User: The target is a Hikeshi-like domain-containing protein from Tracheophyta.

Target sequence: MFGVVFPNRSFPMDAASFQQIDIAHWVLDMSVFLGEGYEEVKEMCIFLLNELSLPPEKALAVYVQSPGSQFQYCGAVHKACPSAVVTLLWPKPGGQMQIMASETQPLTAKIGLAVEDLVSLPALNVGNYKKVEDLALKVGENLFNFMQSFCSQENGRMVVPLDILEKWFKKFQDKAKKDPEYLKRFTTSS

Starting minibinder: SNEEEDDRQVLLALERLMKSVQRALRSGKFDRRYRRRLRRRVRRIPNPVVRRVAEFMADVLINFFQ

Predicted starting complex, target first:
Amino acid sequence: MFGVVFPNRSFPMDAASFQQIDIAHWVLDMSVFLGEGYEEVKEMCIFLLNELSLPPEKALAVYVQSPGSQFQYCGAVHKACPSAVVTLLWPKPGGQMQIMASETQPLTAKIGLAVEDLVSLPALNVGNYKKVEDLALKVGENLFNFMQSFCSQENGRMVVPLDILEKWFKKFQDKAKKDPEYLKRFTTSS
Amino acid sequence: SNEEEDDRQVLLALERLMKSVQRALRSGKFDRRYRRRLRRRVRRIPNPVVRRVAEFMADVLINFFQ
Repeated sequence: MFGVVFPNRSFPMDAASFQQIDIAHWVLDMSVFLGEGYEEVKEMCIFLLNELSLPPEKALAVYVQSPGSQFQYCGAVHKACPSAVVTLLWPKPGGQMQIMASETQPLTAKIGLAVEDLVSLPALNVGNYKKVEDLALKVGENLFNFMQSFCSQENGRMVVPLDILEKWFKKFQDKAKKDPEYLKRFTTSS
Repeated sequence: SNEEEDDRQVLLALERLMKSVQRALRSGKFDRRYRRRLRRRVRRIPNPVVRRVAEFMADVLINFFQ
């Protein structure tokens, strides 16, 4: 139905590598997969194996749970966007300052996969990881190019005005205030 | 909408980031310890869109000024 790869950390994995809870839910216990250091796993490539893996109205949603936390949605794939690199947004261990003697409190970090109705997923679109990456890259390029345009060289070193970041943000903020779609244009400028 | 809220939170996070880095540069405290704390701080941002933008921008600034 689906495949998973942790870039630079794993060979391809499939549903058999996960514990299937029911027909629509799978869990990977990170302590079994990795032991310690689950927070260092920042990305997961997930893909549907073929066009028959999901109905068009369904998505495969990705969640992560840190010890002492609840599951947090990270992204999804579906028929029109069947593969993605999902950023694993490990929540900090919960705001609870004490360990409760409760069997319901999670003891290990987990990745959860769930088949859900596409329309019921959070406002982050399926495949929005790529959109967020494109936004981050383009904003970063905008900053870098701005700093370079004010650069000079002295003794083989780059020299920039001390107020360059304030100037950049003021310009960036002014554009964003005048154009509600400004940040969205960065994802369409390919 | 959630998209409009994300955009507003991105702008707020960028403002805080730029002010923090500028203060560190002006005071001569943009050292390895500050850069490590900066990376840790941005990784704690709850909103995933804002966090990713802030992480990348912090990397750009660190690589530019280190």

All structures and binding changes here are computed predictions, not laboratory measurements.

What does the binder substitution E15T do?

Expert: E15T scores far below the starting design, which remains the running best. Glu15, in the binder's first helix, rests against target Phe169. With threonine, no reliable complex is predicted, perhaps because a short, beta-branched side chain reaches less far and suits a helix poorly.

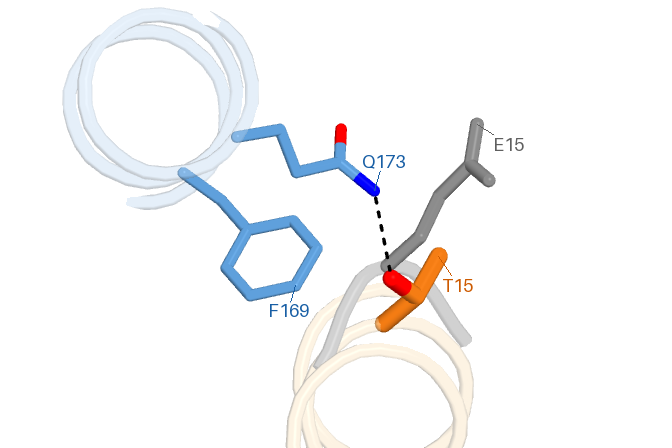
E15T beside target Phe169 and Gln173, with the old side chain gray, the new one orange and target residues blue. Each close-up shows one of several predicted models, with close polar atoms joined by dashes; some don't hold up in repeat predictions, and the text doesn't count them.

User: What about V50A?

Expert: Predicted affinity is much higher, making V50A the running best. Neither residue at this third-helix position keeps a steady hold on the target. Elsewhere, binder Gln22 gains packing and a backbone hydrogen bond with target Leu165, and binder Met57 meets target Gly140. Alanine may act indirectly, by helping the helix form or settle.

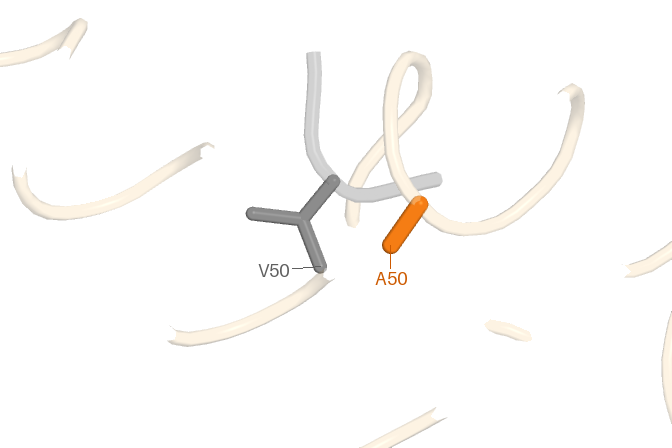
V50A, with no target residue near enough to draw.

User: And adding M18F?

Expert: M18F is computed to be strongly unfavorable. In the first helix, Met18 fits among target Leu165, Trp168 and Phe169. Phenylalanine leaves the binder's placement uncertain, suggesting that a rigid ring cannot fit where flexible methionine does.

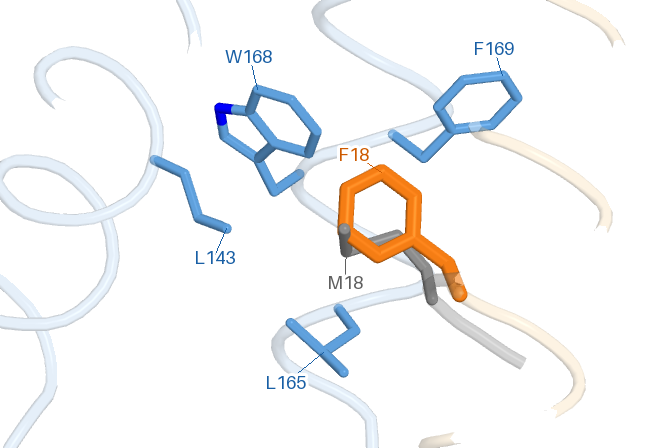
M18F among target Leu143, Leu165, Trp168 and Phe169.

User: How does E3D+L14H+M57R fare?

Expert: It scores far below the running best, with no dependable binding mode. Binder Glu3 normally forms a salt bridge with target Lys184, while binder Leu14 and Met57 cover hydrophobic target residues, including Phe172 and Trp168 respectively. Burying polar or charged groups there is probably costly, though no substitution is tested alone.

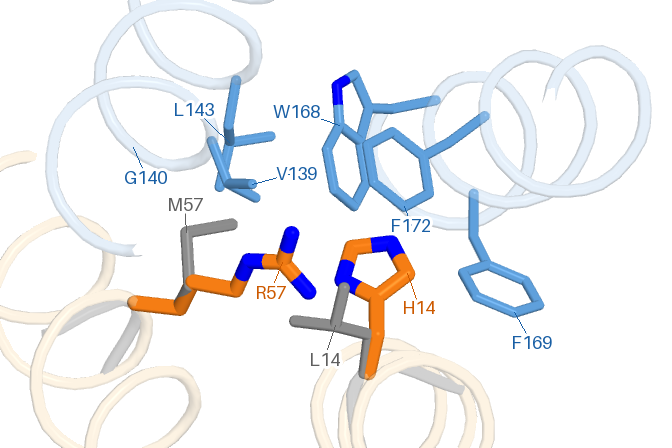
M57R and L14H laid onto the earlier pose, near target Leu143, Trp168 and Phe172.

User: What happens with E15V?

Expert: Predicted affinity is much lower. Glutamate lies against target Phe169, whereas valine, like threonine, yields no convincing complex. Both replacements are short and beta-branched, so shape or helix preference seems a likelier cause than polarity.

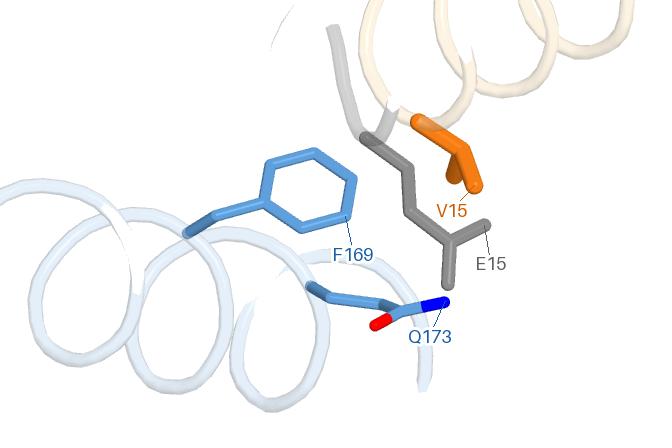
E15V beside target Phe169 and Gln173.

User: And F64I?

Expert: This variant scores far below the running best. Near the end of the third helix, Phe64 spans target Phe144, Met147, Met158 and Val160. Isoleucine retains only Met147, apparently lacking the ring's breadth and reach.

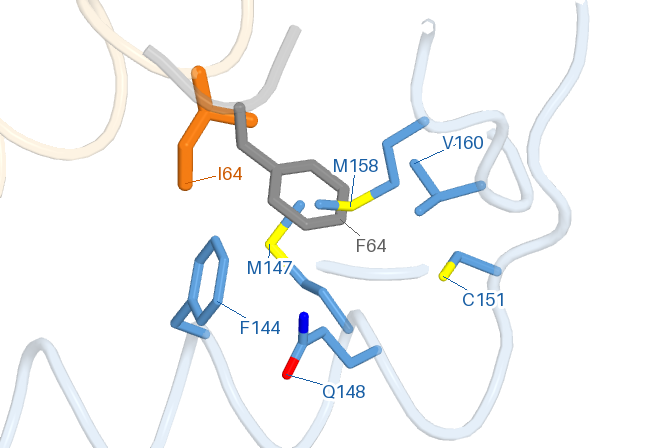
F64I facing target Phe144, Met147, Met158 and Val160.

User: What does F56V do?

Expert: F56V is computed to be favorable and joins V50A in the running best. Valine keeps this third-helix position against target Ala136 and Leu137 but gives up Gly140. Binder Val60 now reaches target Gly140 and Phe144, and binder Leu14 meets target Trp168. Less bulk may let the neighbors sit closer.

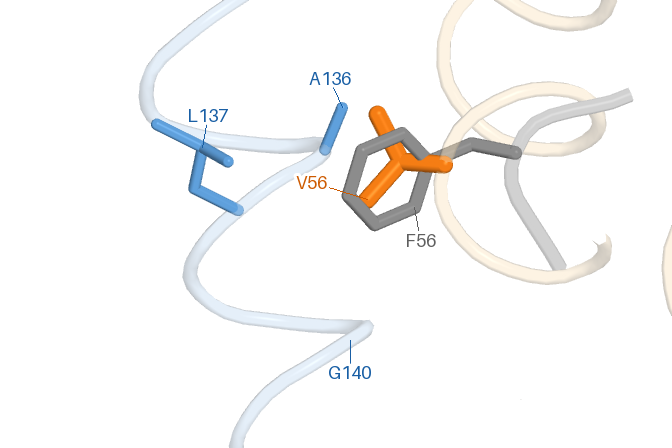
F56V beside target Ala136, Leu137 and Gly140.

User: How about L14Q+L61F+F64L?

Expert: Predicted affinity is far lower, and the binder cannot be placed reliably. Beforehand, Leu14 touches three target aromatics, Leu61 meets target Leu143, Met147 and Leu165, and Phe64 covers the adjoining patch. Added polarity, crowding and lost reach could each contribute.

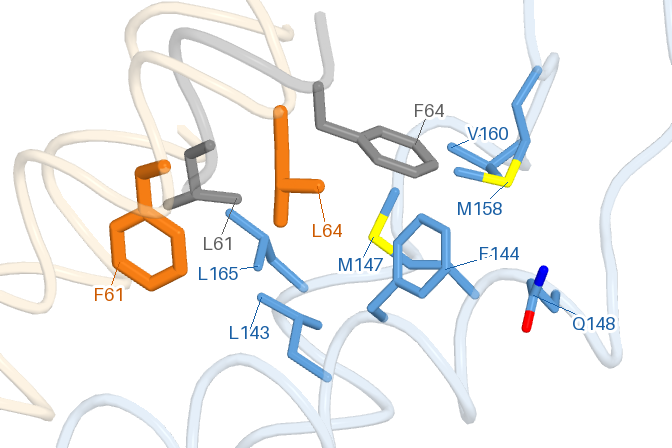
F64L and L61F near target Leu143, Phe144, Met147 and Leu165.

User: And V42I?

Expert: It scores about level with the running best and is not kept. Neither side chain at this second-helix position steadily contacts the target, so the extra carbon probably has little to offer.

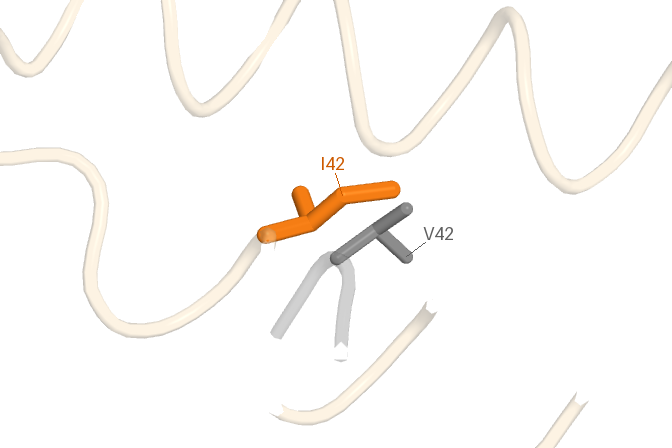
V42I, with no target residue within drawing distance.

User: What comes of L11V+E15W+M57Y?

Expert: The combination is computed to be unfavorable. Binder position 11 trades target Phe172 and Ala176 for Phe169, which position 15 still touches. Tyr57 keeps target Leu143 and Trp168 but loses Val139. A new salt bridge from binder Lys19 to target Glu166 apparently cannot offset the rearranged packing.

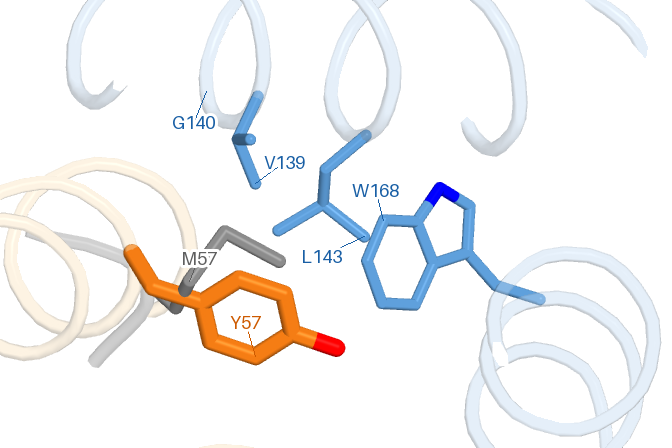
M57Y near target Val139, Gly140, Leu143 and Trp168.

User: What about L61I?

Expert: Predicted affinity is essentially unchanged, and Leu61 stays. Isoleucine holds target Leu143 but lets go of Met147 and Leu165, while binder Arg26 gains a salt bridge to target Glu166. These changes may balance out.

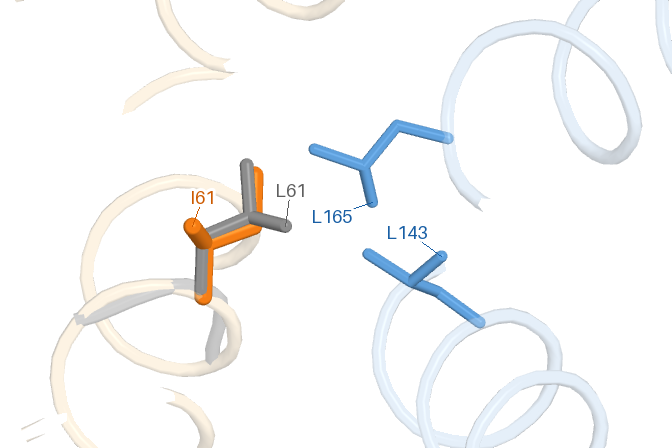
L61I near target Leu143 and Leu165, with the old binder laid onto the new pose.

User: How does F64M compare?

Expert: F64M scores far below the running best. Methionine preserves contact with target Phe144 and Met147 but misses Met158 and Val160, and binder Val60 and Leu61 also lose packing. Together with F64I, this suggests that hydrophobicity alone cannot replace the ring.

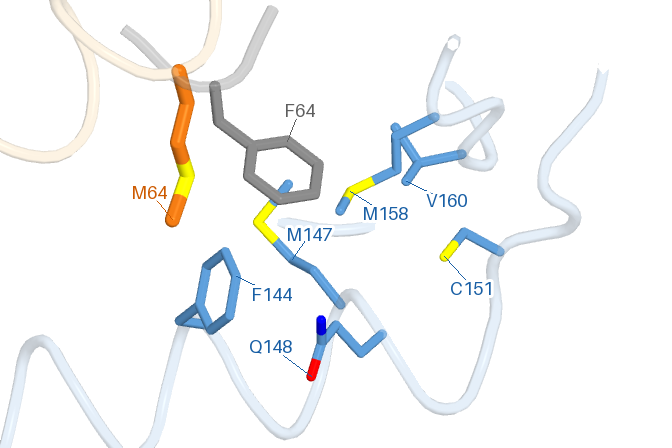
F64M facing target Phe144, Met147, Met158 and Val160.

User: And E3S?

Expert: E3S is computed to be neutral and is not carried forward. Near the binder's N-terminus, the salt bridge to target Lys184 becomes a hydrogen bond. Binder Asp7 takes over the charge pairing, which may compensate.

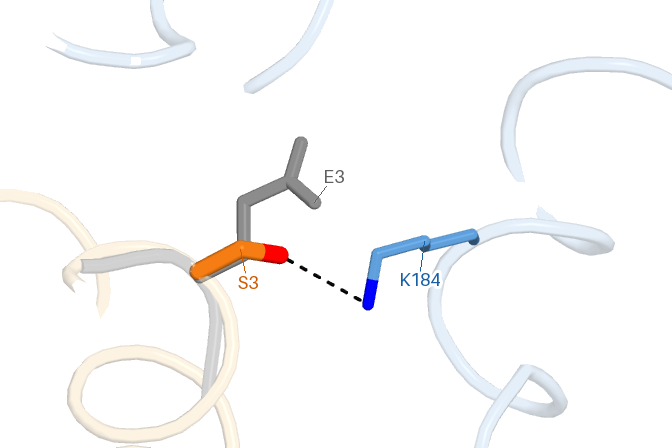
E3S beside target Lys184, with the old binder laid onto the new pose.

User: What does V10F do?

Expert: It scores about the same, leaving the running best as it is. This first-helix position switches from target Leu183 to Phe172, while binder Asp7 and Leu14 lose some packing. The ring seems mainly to redistribute contacts.

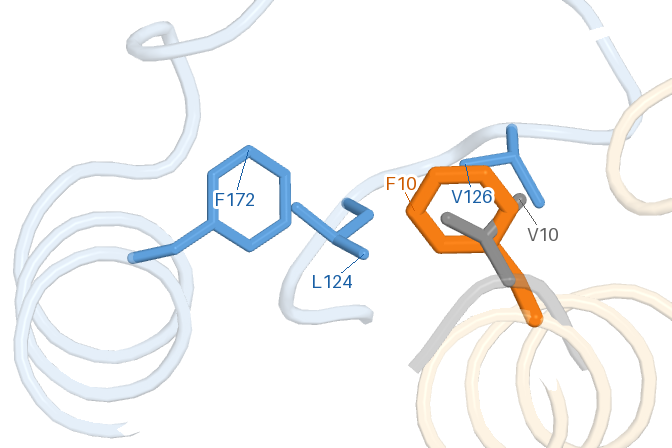
V10F near target Leu124, Val126 and Phe172, with the old binder laid onto the new pose.

User: How about E15L+Q22I+V49Q?

Expert: Predicted affinity is much lower, and no trustworthy arrangement emerges. Binder Gln22 hydrogen-bonds to the backbone of target Leu165 and Glu166 and to the latter's side chain, which isoleucine's side chain cannot do. The variant also alters the residues facing target Phe169 and Val132, so the blame cannot be assigned.

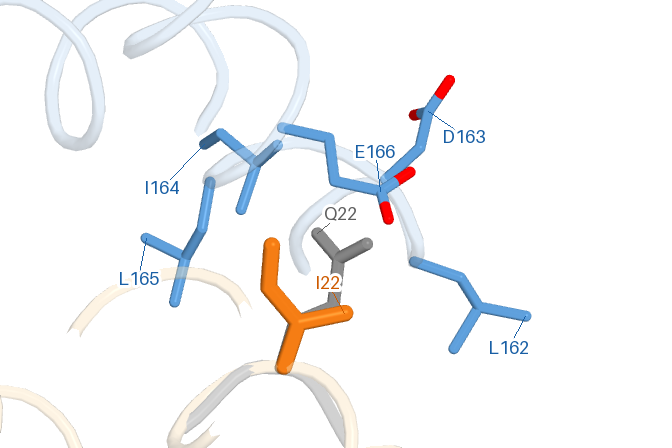
Q22I laid onto the earlier pose, near target Asp163, Leu165 and Glu166.

User: And M18I+F64T+F65M?

Expert: This set is computed to be highly unfavorable. Ile18 keeps methionine's partners, but Thr64 touches only target Met147, and position 65 exchanges target Met147 and Val160 for Leu165. Losing Phe64 could suffice, judging from the single substitutions there, though the others may contribute.

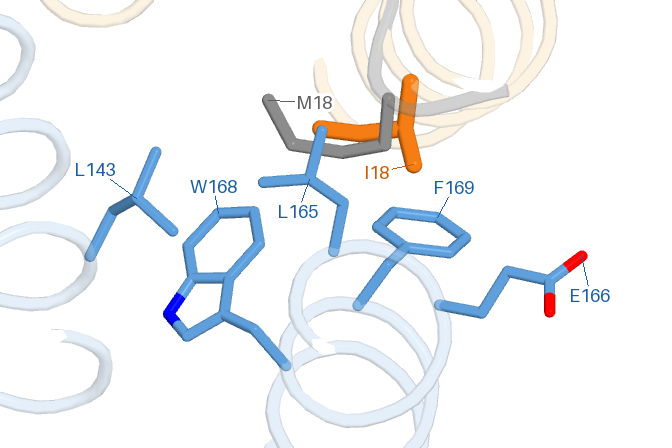
M18I among target Leu165, Trp168 and Phe169.

User: What about M18I+Q22Y+F65V?

Expert: It scores far below the running best. Ile18 trades target Trp168 for Glu166. Tyr22 lies against target Leu162 and Glu166 without glutamine's hydrogen bonds, and Val65 no longer reaches target Met147 or Val160. Any of these losses may matter.

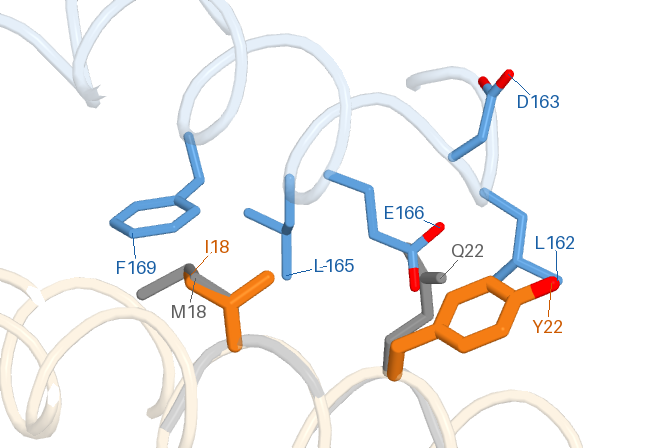
Q22Y and M18I near target Leu162, Glu166 and Phe169, with the old binder laid onto the new pose.

User: How does D7F+I45E+M57A fare?

Expert: Predicted affinity is higher, and this variant becomes the running best. Where Asp7 meets only target Leu183, Phe7 also covers Lys184 and Thr187. Binder loop position 45 has no lasting target contact either way. Ala57 gives up target Val139 and Trp168 and just grazes Leu143, while binder Leu14 and Met18 newly reach target Val139 and Leu143, respectively. Broader first-helix packing may explain the gain, but no single substitution can be credited.

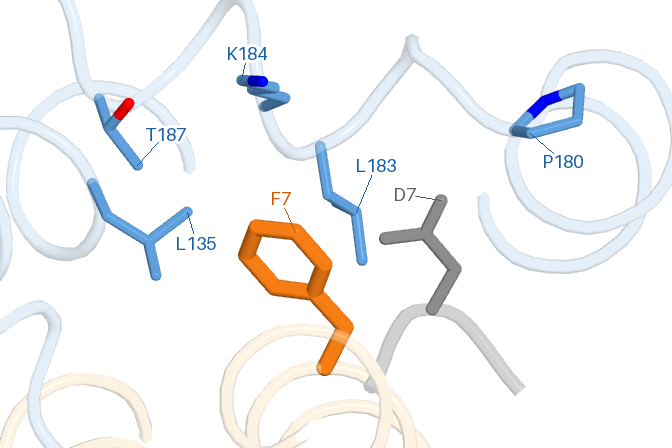
D7F near target Leu183, Lys184 and Thr187.

User: Which design is best overall, and what does this target want from a binder?

Expert: The best carries D7F+I45E+V50A+F56V+M57A and scores far above the start, with a confidently predicted interface.

Its sequence: SNEEEDFRQVLLALERLMKSVQRALRSGKFDRRYRRRLRRRVRREPNPVARRVAEVAADVLINFFQ

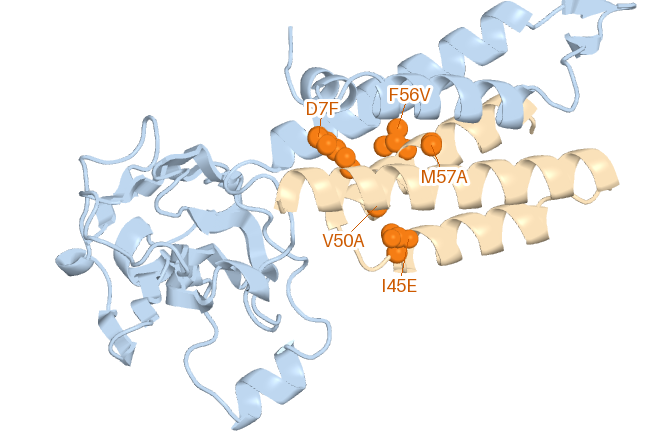
The whole final complex, with the target pale blue, the binder pale orange and side chains that differ from the start as orange spheres.

The predictions favor a largely hydrophobic face built from the binder's first and third helices. On the first, Leu11, Leu14 and flexible Met18 cover the target's aromatic cluster of Trp168, Phe169 and Phe172. Alongside them, binder Glu15 supplies a long, helix-friendly side chain, Gln22 hydrogen-bonds to the target backbone, and Phe7 extends the packing, although positions 7, 11, 14 and 22 are varied only in combinations.

On the third helix, the predictions favor alanine at 50, valine over phenylalanine at 56, and Phe64's ring against target Phe144, Met147, Met158 and Val160, flanked by binder Val60, Leu61 and Phe65. Alanine is accommodated at 57, at least in combination, and the single substitutions at 3, 10, 42 and 61 make little difference.

They argue against short, beta-branched residues at 15, phenylalanine at 18 and nonaromatic replacements at 64 and, less certainly, against burying polar groups at 14 or 57 or giving up Gln22's hydrogen bonding.